User: What is the target, and where does the binder sit on it?

Target sequence: MMAQDRSPSLLELLRQQEQALHEPGVRRDGTALRCLLHAEFTEIGRSGRRYDLQQMLSLLLSEEPDGAPTPPRIHAQDFELQVLAPDLALLLYRSAHIDAQKQVHRHSRRSSLWQHVGQVWQMRFHQGTACDTFDLIHIA

Starting binder sequence: MIKRYPESASRFGKKGGVYFLLIYNLDTDEVTPSIWKDVDGELRPLTEPVEVPAEEVEKYYPEALKELREKAREELERLRKQ

Structure prediction before any mutation:
Amino acid sequence: MMAQDRSPSLLELLRQQEQALHEPGVRRDGTALRCLLHAEFTEIGRSGRRYDLQQMLSLLLSEEPDGAPTPPRIHAQDFELQVLAPDLALLLYRSAHIDAQKQVHRHSRRSSLWQHVGQVWQMRFHQGTACDTFDLIHIA
Amino acid sequence: MIKRYPESASRFGKKGGVYFLLIYNLDTDEVTPSIWKDVDGELRPLTEPVEVPAEEVEKYYPEALKELREKAREELERLRKQ
């Protein structure tokens, strides 16, 4: 690679990886998920339900359509990063779902703990909490 | 205050004995590749994430990049106002 050698900021990198996990192609691929999720991953969902890595994999892979409706798009904005240690970062943001009728629902504040493992960052923890509605960022 | 982020899209796949995740930035035409190899059931990263011009990634993953550019442009056009 002989082009200008630039590393993205950690915020930019982790935002990109977070949003890759929102894409259906990544969410339906167990190998992709294992590349981005730490082996000891834990999530607490909006309902308060707790998932480990295997439970999360089972949940996400079962979203594949066998007659299931088109999944909503996940919108995310207001990303903020707190570097807690050289190998540990907390990513905060707000999300919502946009359905096929362009209606916005499931407004949430999200927190993800990302851990540096070897040469990459993997998500170690995620929690979503319902929040008040907010104005969505529009693409110019 | 509303903050705008670059449009991006990702593509995960396998080629040449490795797994790849390409994250494409439509605004800059740059890609952040992440490469792993499966060694006895353990995914080992081979690269640090570095944003590079899409042309450099095209040499190794031309089909994936073509799909990724198309995906990113289609998504951007769908999100723009009418």

Reply: The target is a nuclear transport factor 2 family protein from an unclassified Roseateles. The site is mostly helical, with a polar stretch around target Arg15, Gln16 and Glu23 and a patch running from Asp29 to Leu36. The 82-residue minibinder covers it with strands and loops, while its second helix reaches target Glu23, Arg73 and Ile139. All structures and binding effects here are computed, not measured.

User: What does the binder mutation E7D do in the first round?

Reply: It ranks better and becomes the reference, the design on which further mutations are made. Binder Glu7, in a loop, only grazes target Ile139, whereas the shorter Asp7 forms a salt bridge with target Arg15. That pairing may outweigh the loss of binder Tyr5's hydrogen bond to the target Phe79 backbone and binder Leu76's contact with target Ile139.

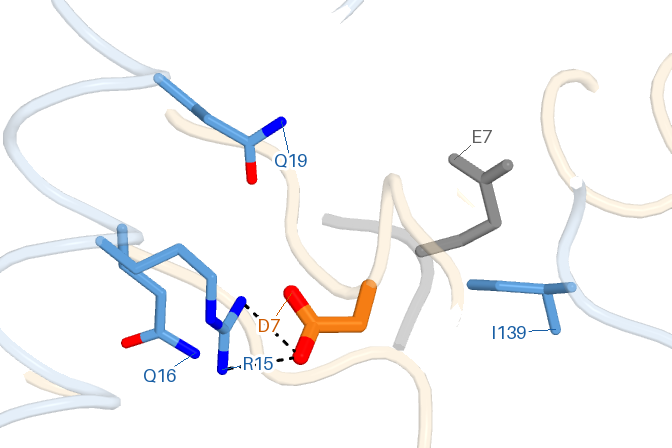
E7D is shown near target Arg15, Gln16, Gln19 and Ile139, with the old side chain gray, the new one orange and target residues blue. In every panel, a dashed line is a polar contact in that particular model; a bond that most other predictions lack is treated as absent in the text.

User: What about P6D, A9I and L21A?

Reply: Predicted affinity is far lower, and the binder has no reliable placement. In the reference, binder Leu21 rests against target Leu36, binder Ala9 skims target Glu23, and binder Pro6 has no lasting contact. Alanine probably leaves a hydrophobic gap at position 21, though the three effects cannot be separated.

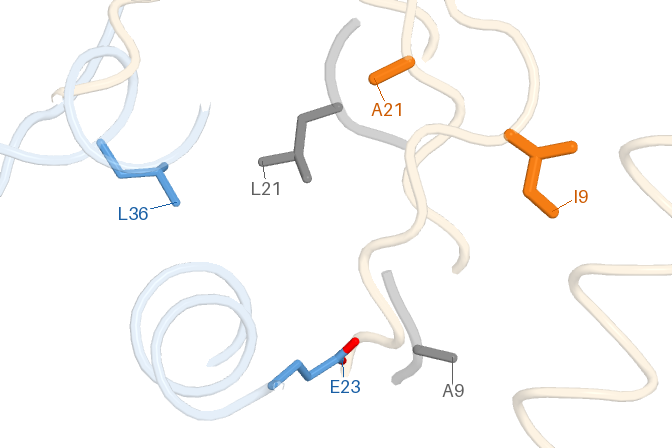
L21A and A9I are overlaid on the reference pose beside target Leu36 and Glu23.

User: How do D7N, S8L and F12Y fare?

Reply: They rank far worse, with no dependable pose. Neutral asparagine cannot keep binder Asp7's salt bridge to target Arg15. Tyrosine adds a hydroxyl where binder Phe12 lies against target Asp29, Thr31, Ala32 and Cys35, and leucine adds bulk near target Gln16 and Gln19. Any of these could contribute.

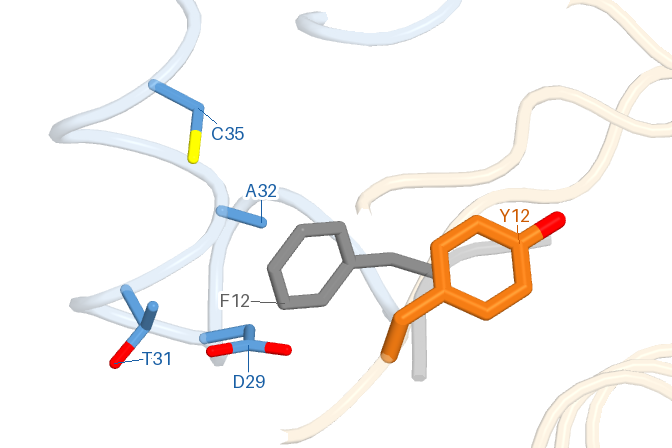
F12Y is shown with target Asp29, Thr31, Ala32 and Cys35.

User: And I2Y, Y5W and G41E?

Reply: This set is predicted to bind far worse. All three sit in binder loops: Ile2 leans on target Ile137, Tyr5 brushes target residues including Arg15 and Ile137, and Gly41 just reaches target Arg34. Larger side chains may not fit, but the new pose is too uncertain to tell.

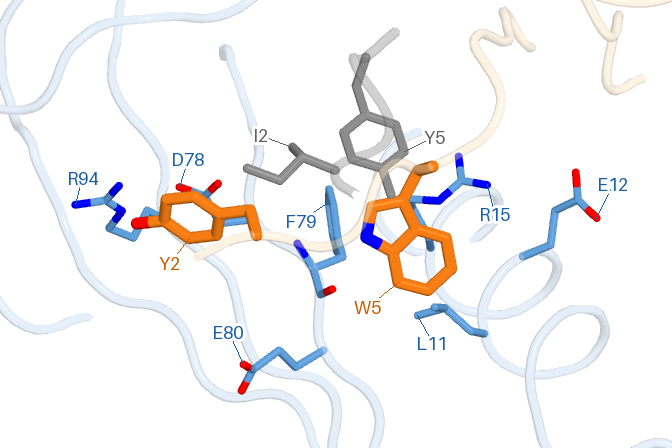
Y5W and I2Y are overlaid on the reference pose near target Glu12, Arg15, Asp78 and Phe79.

User: What happens in a round with S8L alone?

Reply: The modelled interaction gets much weaker. Binder Ser8, on the first strand, lightly touches target Gln16 and Gln19, while Leu8 only grazes target Glu23. Binder Thr32 gains a hydrogen bond to target Gln16, but binder Asp7 loses its salt bridge. In this background, leucine seems to disturb the interface without finding good packing of its own.

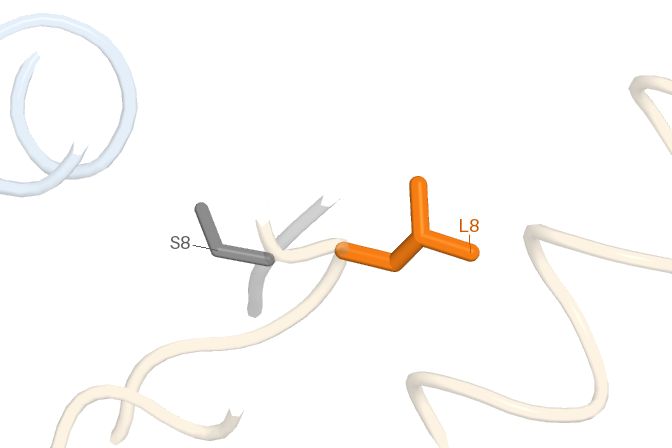
S8L is shown with the old binder laid onto the new pose and no target residue close enough to draw.

User: What do K3E, W36L and T47V do?

Reply: They are expected to hurt greatly, and no clear pose emerges. Binder Lys3 sits near the similarly charged target Arg15, so glutamate looks reasonable. However, the set also removes binder Trp36's broad ring from target Cys35, a plausible cost. Binder Thr47 has only marginal contact with target Gln119 and Val120.

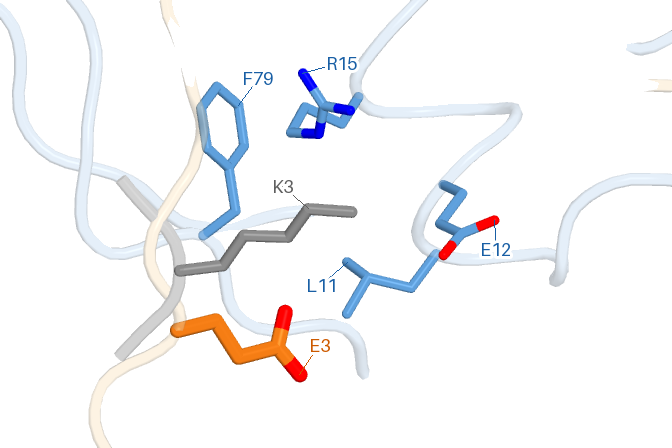
K3E is shown with target Leu11, Glu12, Arg15 and Phe79.

User: How about L21F, N25K and W36V?

Reply: The variant ranks far worse and cannot be placed with confidence. Phenylalanine may crowd target Leu36, while valine may fall short of target Cys35. Binder Asn25 only skims target Glu12 and Gln16, so the lysine's role is unclear.

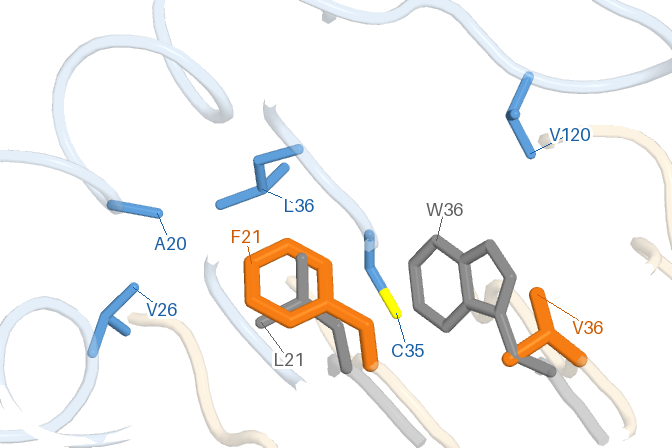
L21F and W36V are shown with target Ala20, Val26, Cys35, Leu36 and Val120.

User: What comes of F12L, Y19H and L43I?

Reply: Predicted affinity is much lower, with the pose unresolved. Binder Phe12, Tyr19 and Leu43 converge on target Thr31 from different strands. Each substitution looks modest, but together they probably reshape the surface that cups this helix.

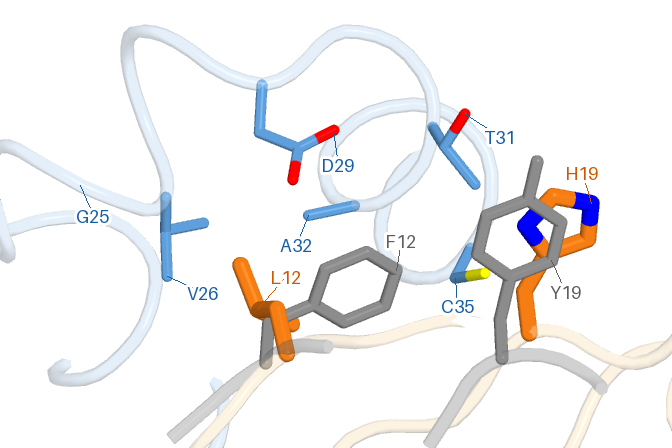
F12L and Y19H are shown with target Val26, Asp29, Thr31, Ala32 and Cys35.

User: And P49A by itself?

Reply: It is predicted to bind far worse, and no trustworthy pose remains. Binder Pro49 sits in a loop against target Leu13. Proline both supplies a nonpolar ring and restricts the backbone, so alanine may cost packing, loop shape or both.

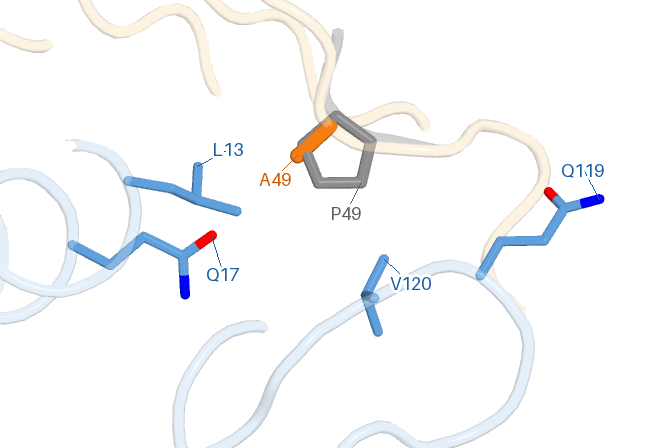
P49A is shown with target Leu13, Gln17, Gln119 and Val120.

User: What about S10T, F12I and E75R?

Reply: The modelled interaction gets far weaker, leaving the placement uncertain. In the reference, binder Ser10 hydrogen-bonds to target Glu23, and binder Glu75 pairs with target Arg73. Arginine would set two positive charges together, and isoleucine removes the aromatic ring from the patch around target Thr31. Neither effect is isolated here.

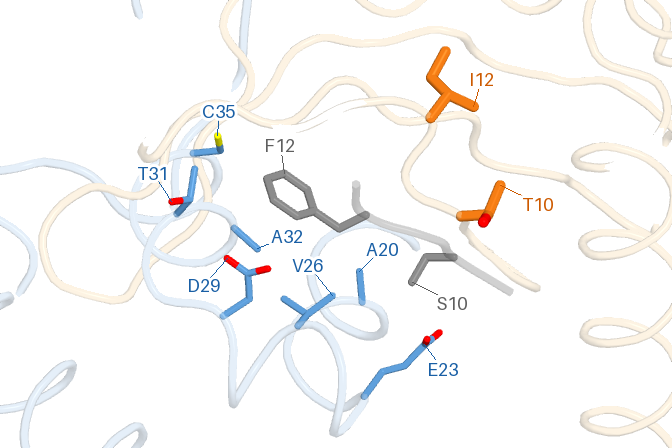
F12I and S10T are overlaid on the reference pose near target Glu23, Asp29, Thr31 and Cys35.

User: How does the round with S8I, L43Y and E75G go?

Reply: It ranks far worse and yields no convincing pose. Glycine gives up the salt bridge to target Arg73 and may loosen the binder's helix. Tyrosine may be too large where binder Leu43 meets target Thr31 and Arg34, and isoleucine adds a branched side chain near target Gln16 and Gln19.

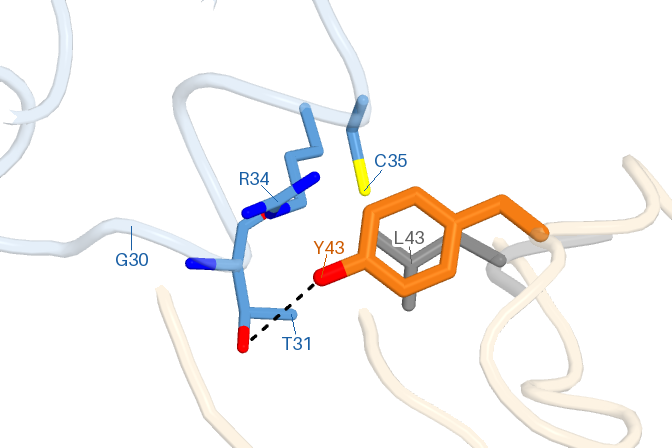
L43Y is shown with target Gly30, Thr31, Arg34 and Cys35.

User: What do F12W, T47I and E51Q do?

Reply: Predicted affinity is higher, and all three join Asp7 in the reference. Binder Trp12 keeps the phenylalanine's contacts, reaches target Val26 and hydrogen-bonds to target Asp29, as its ring NH allows. Binder Gln51 removes a negative charge near target Glu12 and makes a backbone hydrogen bond with target Arg6. Binder Ile47, like the threonine, only brushes target Gln119 and Val120.

The pose also shifts. Binder Tyr5 regains its bond to target Phe79, binder Pro6 meets target Glu12, and binder Ser8 bonds to target Arg15. Meanwhile, binder Asp7 loses its salt bridge and binder Ser10 its hydrogen bonds to target Glu23. No single mutation can take the credit.

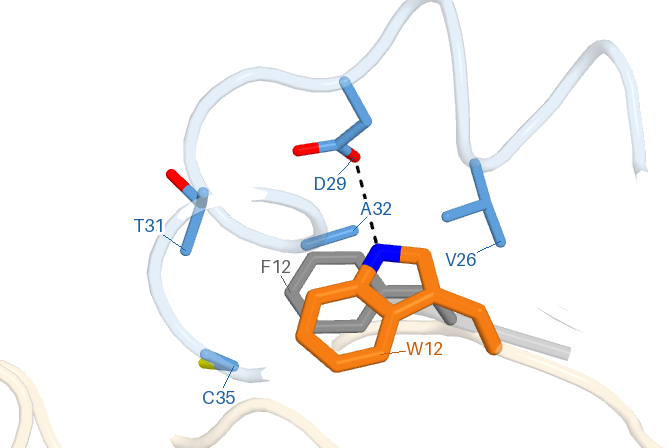
F12W is shown with target Val26, Asp29, Thr31, Ala32 and Cys35.

User: And I23V, L43D and V50N?

Reply: These are expected to hurt badly, with no settled pose. Aspartate puts a short, charged group where binder Leu43 lies against target Thr31, Arg34 and Cys35, probably sacrificing nonpolar contact. Valine shortens binder Ile23 beside target Gln16, while binder Val50 has little contact with target Arg6 and Pro8 to lose.

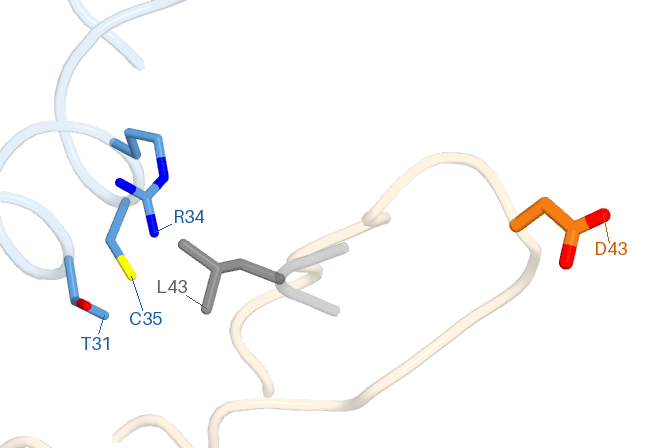
L43D is overlaid on the reference pose beside target Thr31, Arg34 and Cys35.

User: How do R4H, S8L and D27L fare?

Reply: The variant is predicted to bind better and becomes the reference. Binder Leu8 trades serine's hydrogen bonds to target Glu12, Arg15 and Gln16 for packing against target Arg15, Gln16 and Gln19. Binder His4 grazes target Ile137 through Ile139, where arginine has no stable contact, and binder position 27 has none before or after.

Elsewhere, binder Tyr5 and Leu21 settle against target Ile137 and Leu36, respectively, and binder Thr32 bonds to target Gln16. Binder Pro6 leaves target Glu12, and binder Trp12 leaves target Val26. Since S8L alone ranks far worse on an earlier reference, its effect seems to depend on the shifted pose or the accompanying mutations.

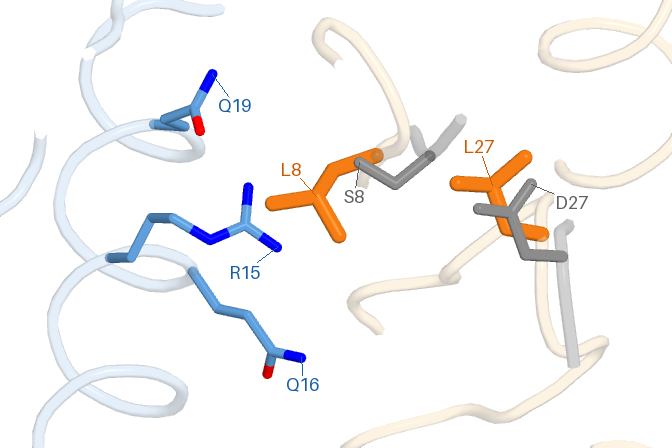
S8L and D27L are shown with target Arg15, Gln16 and Gln19, with the old binder laid onto the new pose.

User: What about L8F, E48W and R78L?

Reply: They rank far worse, and the binding geometry is unclear. A rigid ring may not fit where binder Leu8 lies along target Arg15, Gln16 and Gln19. Binder Glu48 only skims target Gln119 and binder Arg78 has no persistent partner, so contacts say little about those mutations.

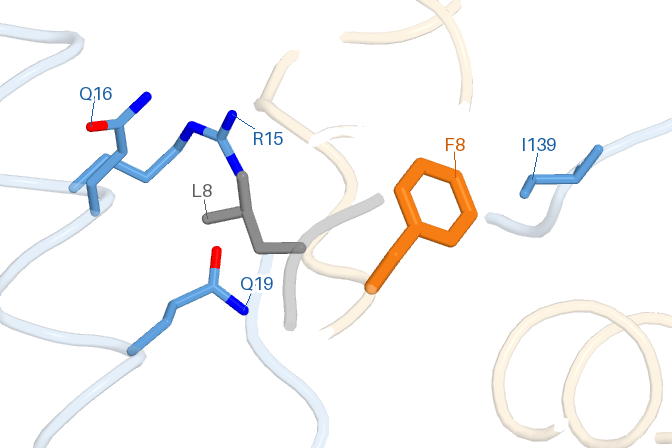
L8F is overlaid on the reference pose near target Arg15, Gln16, Gln19 and Ile139.

User: What happens with Y5M, S10M and T32S?

Reply: Predicted affinity is far lower, without a reliable pose. Binder Tyr5's ring is removed from target Ile137, and a long methionine replaces binder Ser10 close to target Ala20, Glu23 and Val26. Either could matter. Serine could in principle keep binder Thr32's hydrogen bond to target Gln16, but favors strands less.

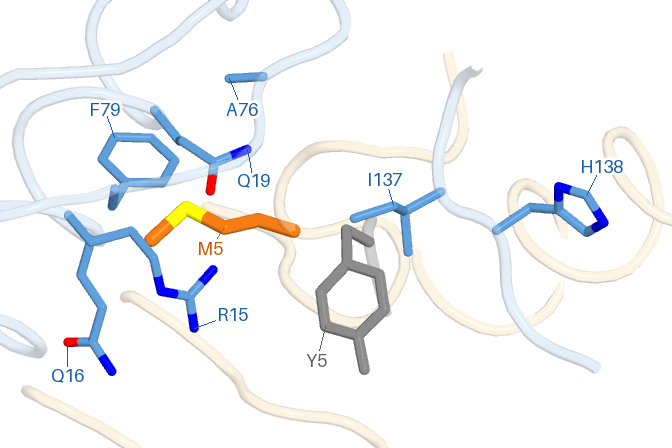
Y5M is overlaid on the reference pose near target Arg15, Phe79, Ile137 and His138.

User: And Y5S, L8F and W36Y?

Reply: The modelled interaction gets much weaker, and no pose is well supported. Serine probably cannot reach target Ile137, phenylalanine may again crowd the helix around target Gln16, and tyrosine offers target Cys35 a smaller ring. Their individual shares are unknown.

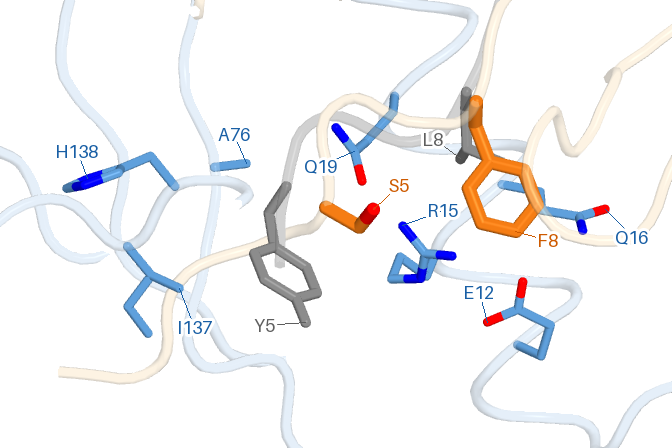
L8F and Y5S are overlaid on the reference pose near target Arg15, Gln16, Gln19 and Ile137.

User: Which design ranks best overall?

Reply: The reference from round fourteen, which carries R4H, E7D, S8L, F12W, D27L, T47I and E51Q. It ranks far better than the start, and its predicted interface is confident.

Final binder sequence: MIKHYPDLASRWGKKGGVYFLLIYNLLTDEVTPSIWKDVDGELRPLIEPVQVPAEEVEKYYPEALKELREKAREELERLRKQ

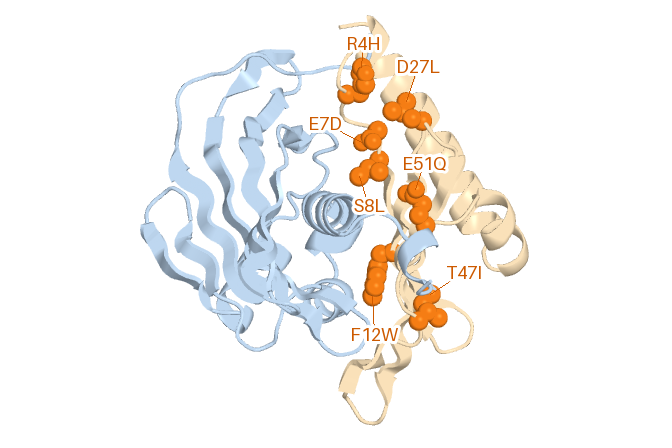
The final complex is shown with the target pale blue, the binder pale orange and side chains that differ from the start as orange spheres.

User: What does this target want from a binder?

Reply: The predictions favor aromatic and aliphatic cover over target Asp29 to Leu36, supplied by binder Trp12, Tyr19, Leu21, Trp36 and Leu43, with Trp12 also hydrogen-bonding to target Asp29. Around target Gln16, they favor packing from binder Leu8 and Ile23 and hydrogen bonds from binder Thr32 and Gln51, though Leu8 depends on context. At the edges, binder Tyr5 rests on target Ile137, and binder Pro45 and Pro49 on target Val120.

Charges are complementary in the final model: binder Asp7 again pairs with target Arg15, binder Lys71 with target Glu23, and binder Glu75 with target Arg73.

The predictions argue against alanine at binder position 49. They also disfavor smaller side chains at binder positions 12 and 36, phenylalanine at 8, and the tested replacements of binder Tyr5, Leu21, Leu43 and Glu75, although those warnings all rest on combined mutations.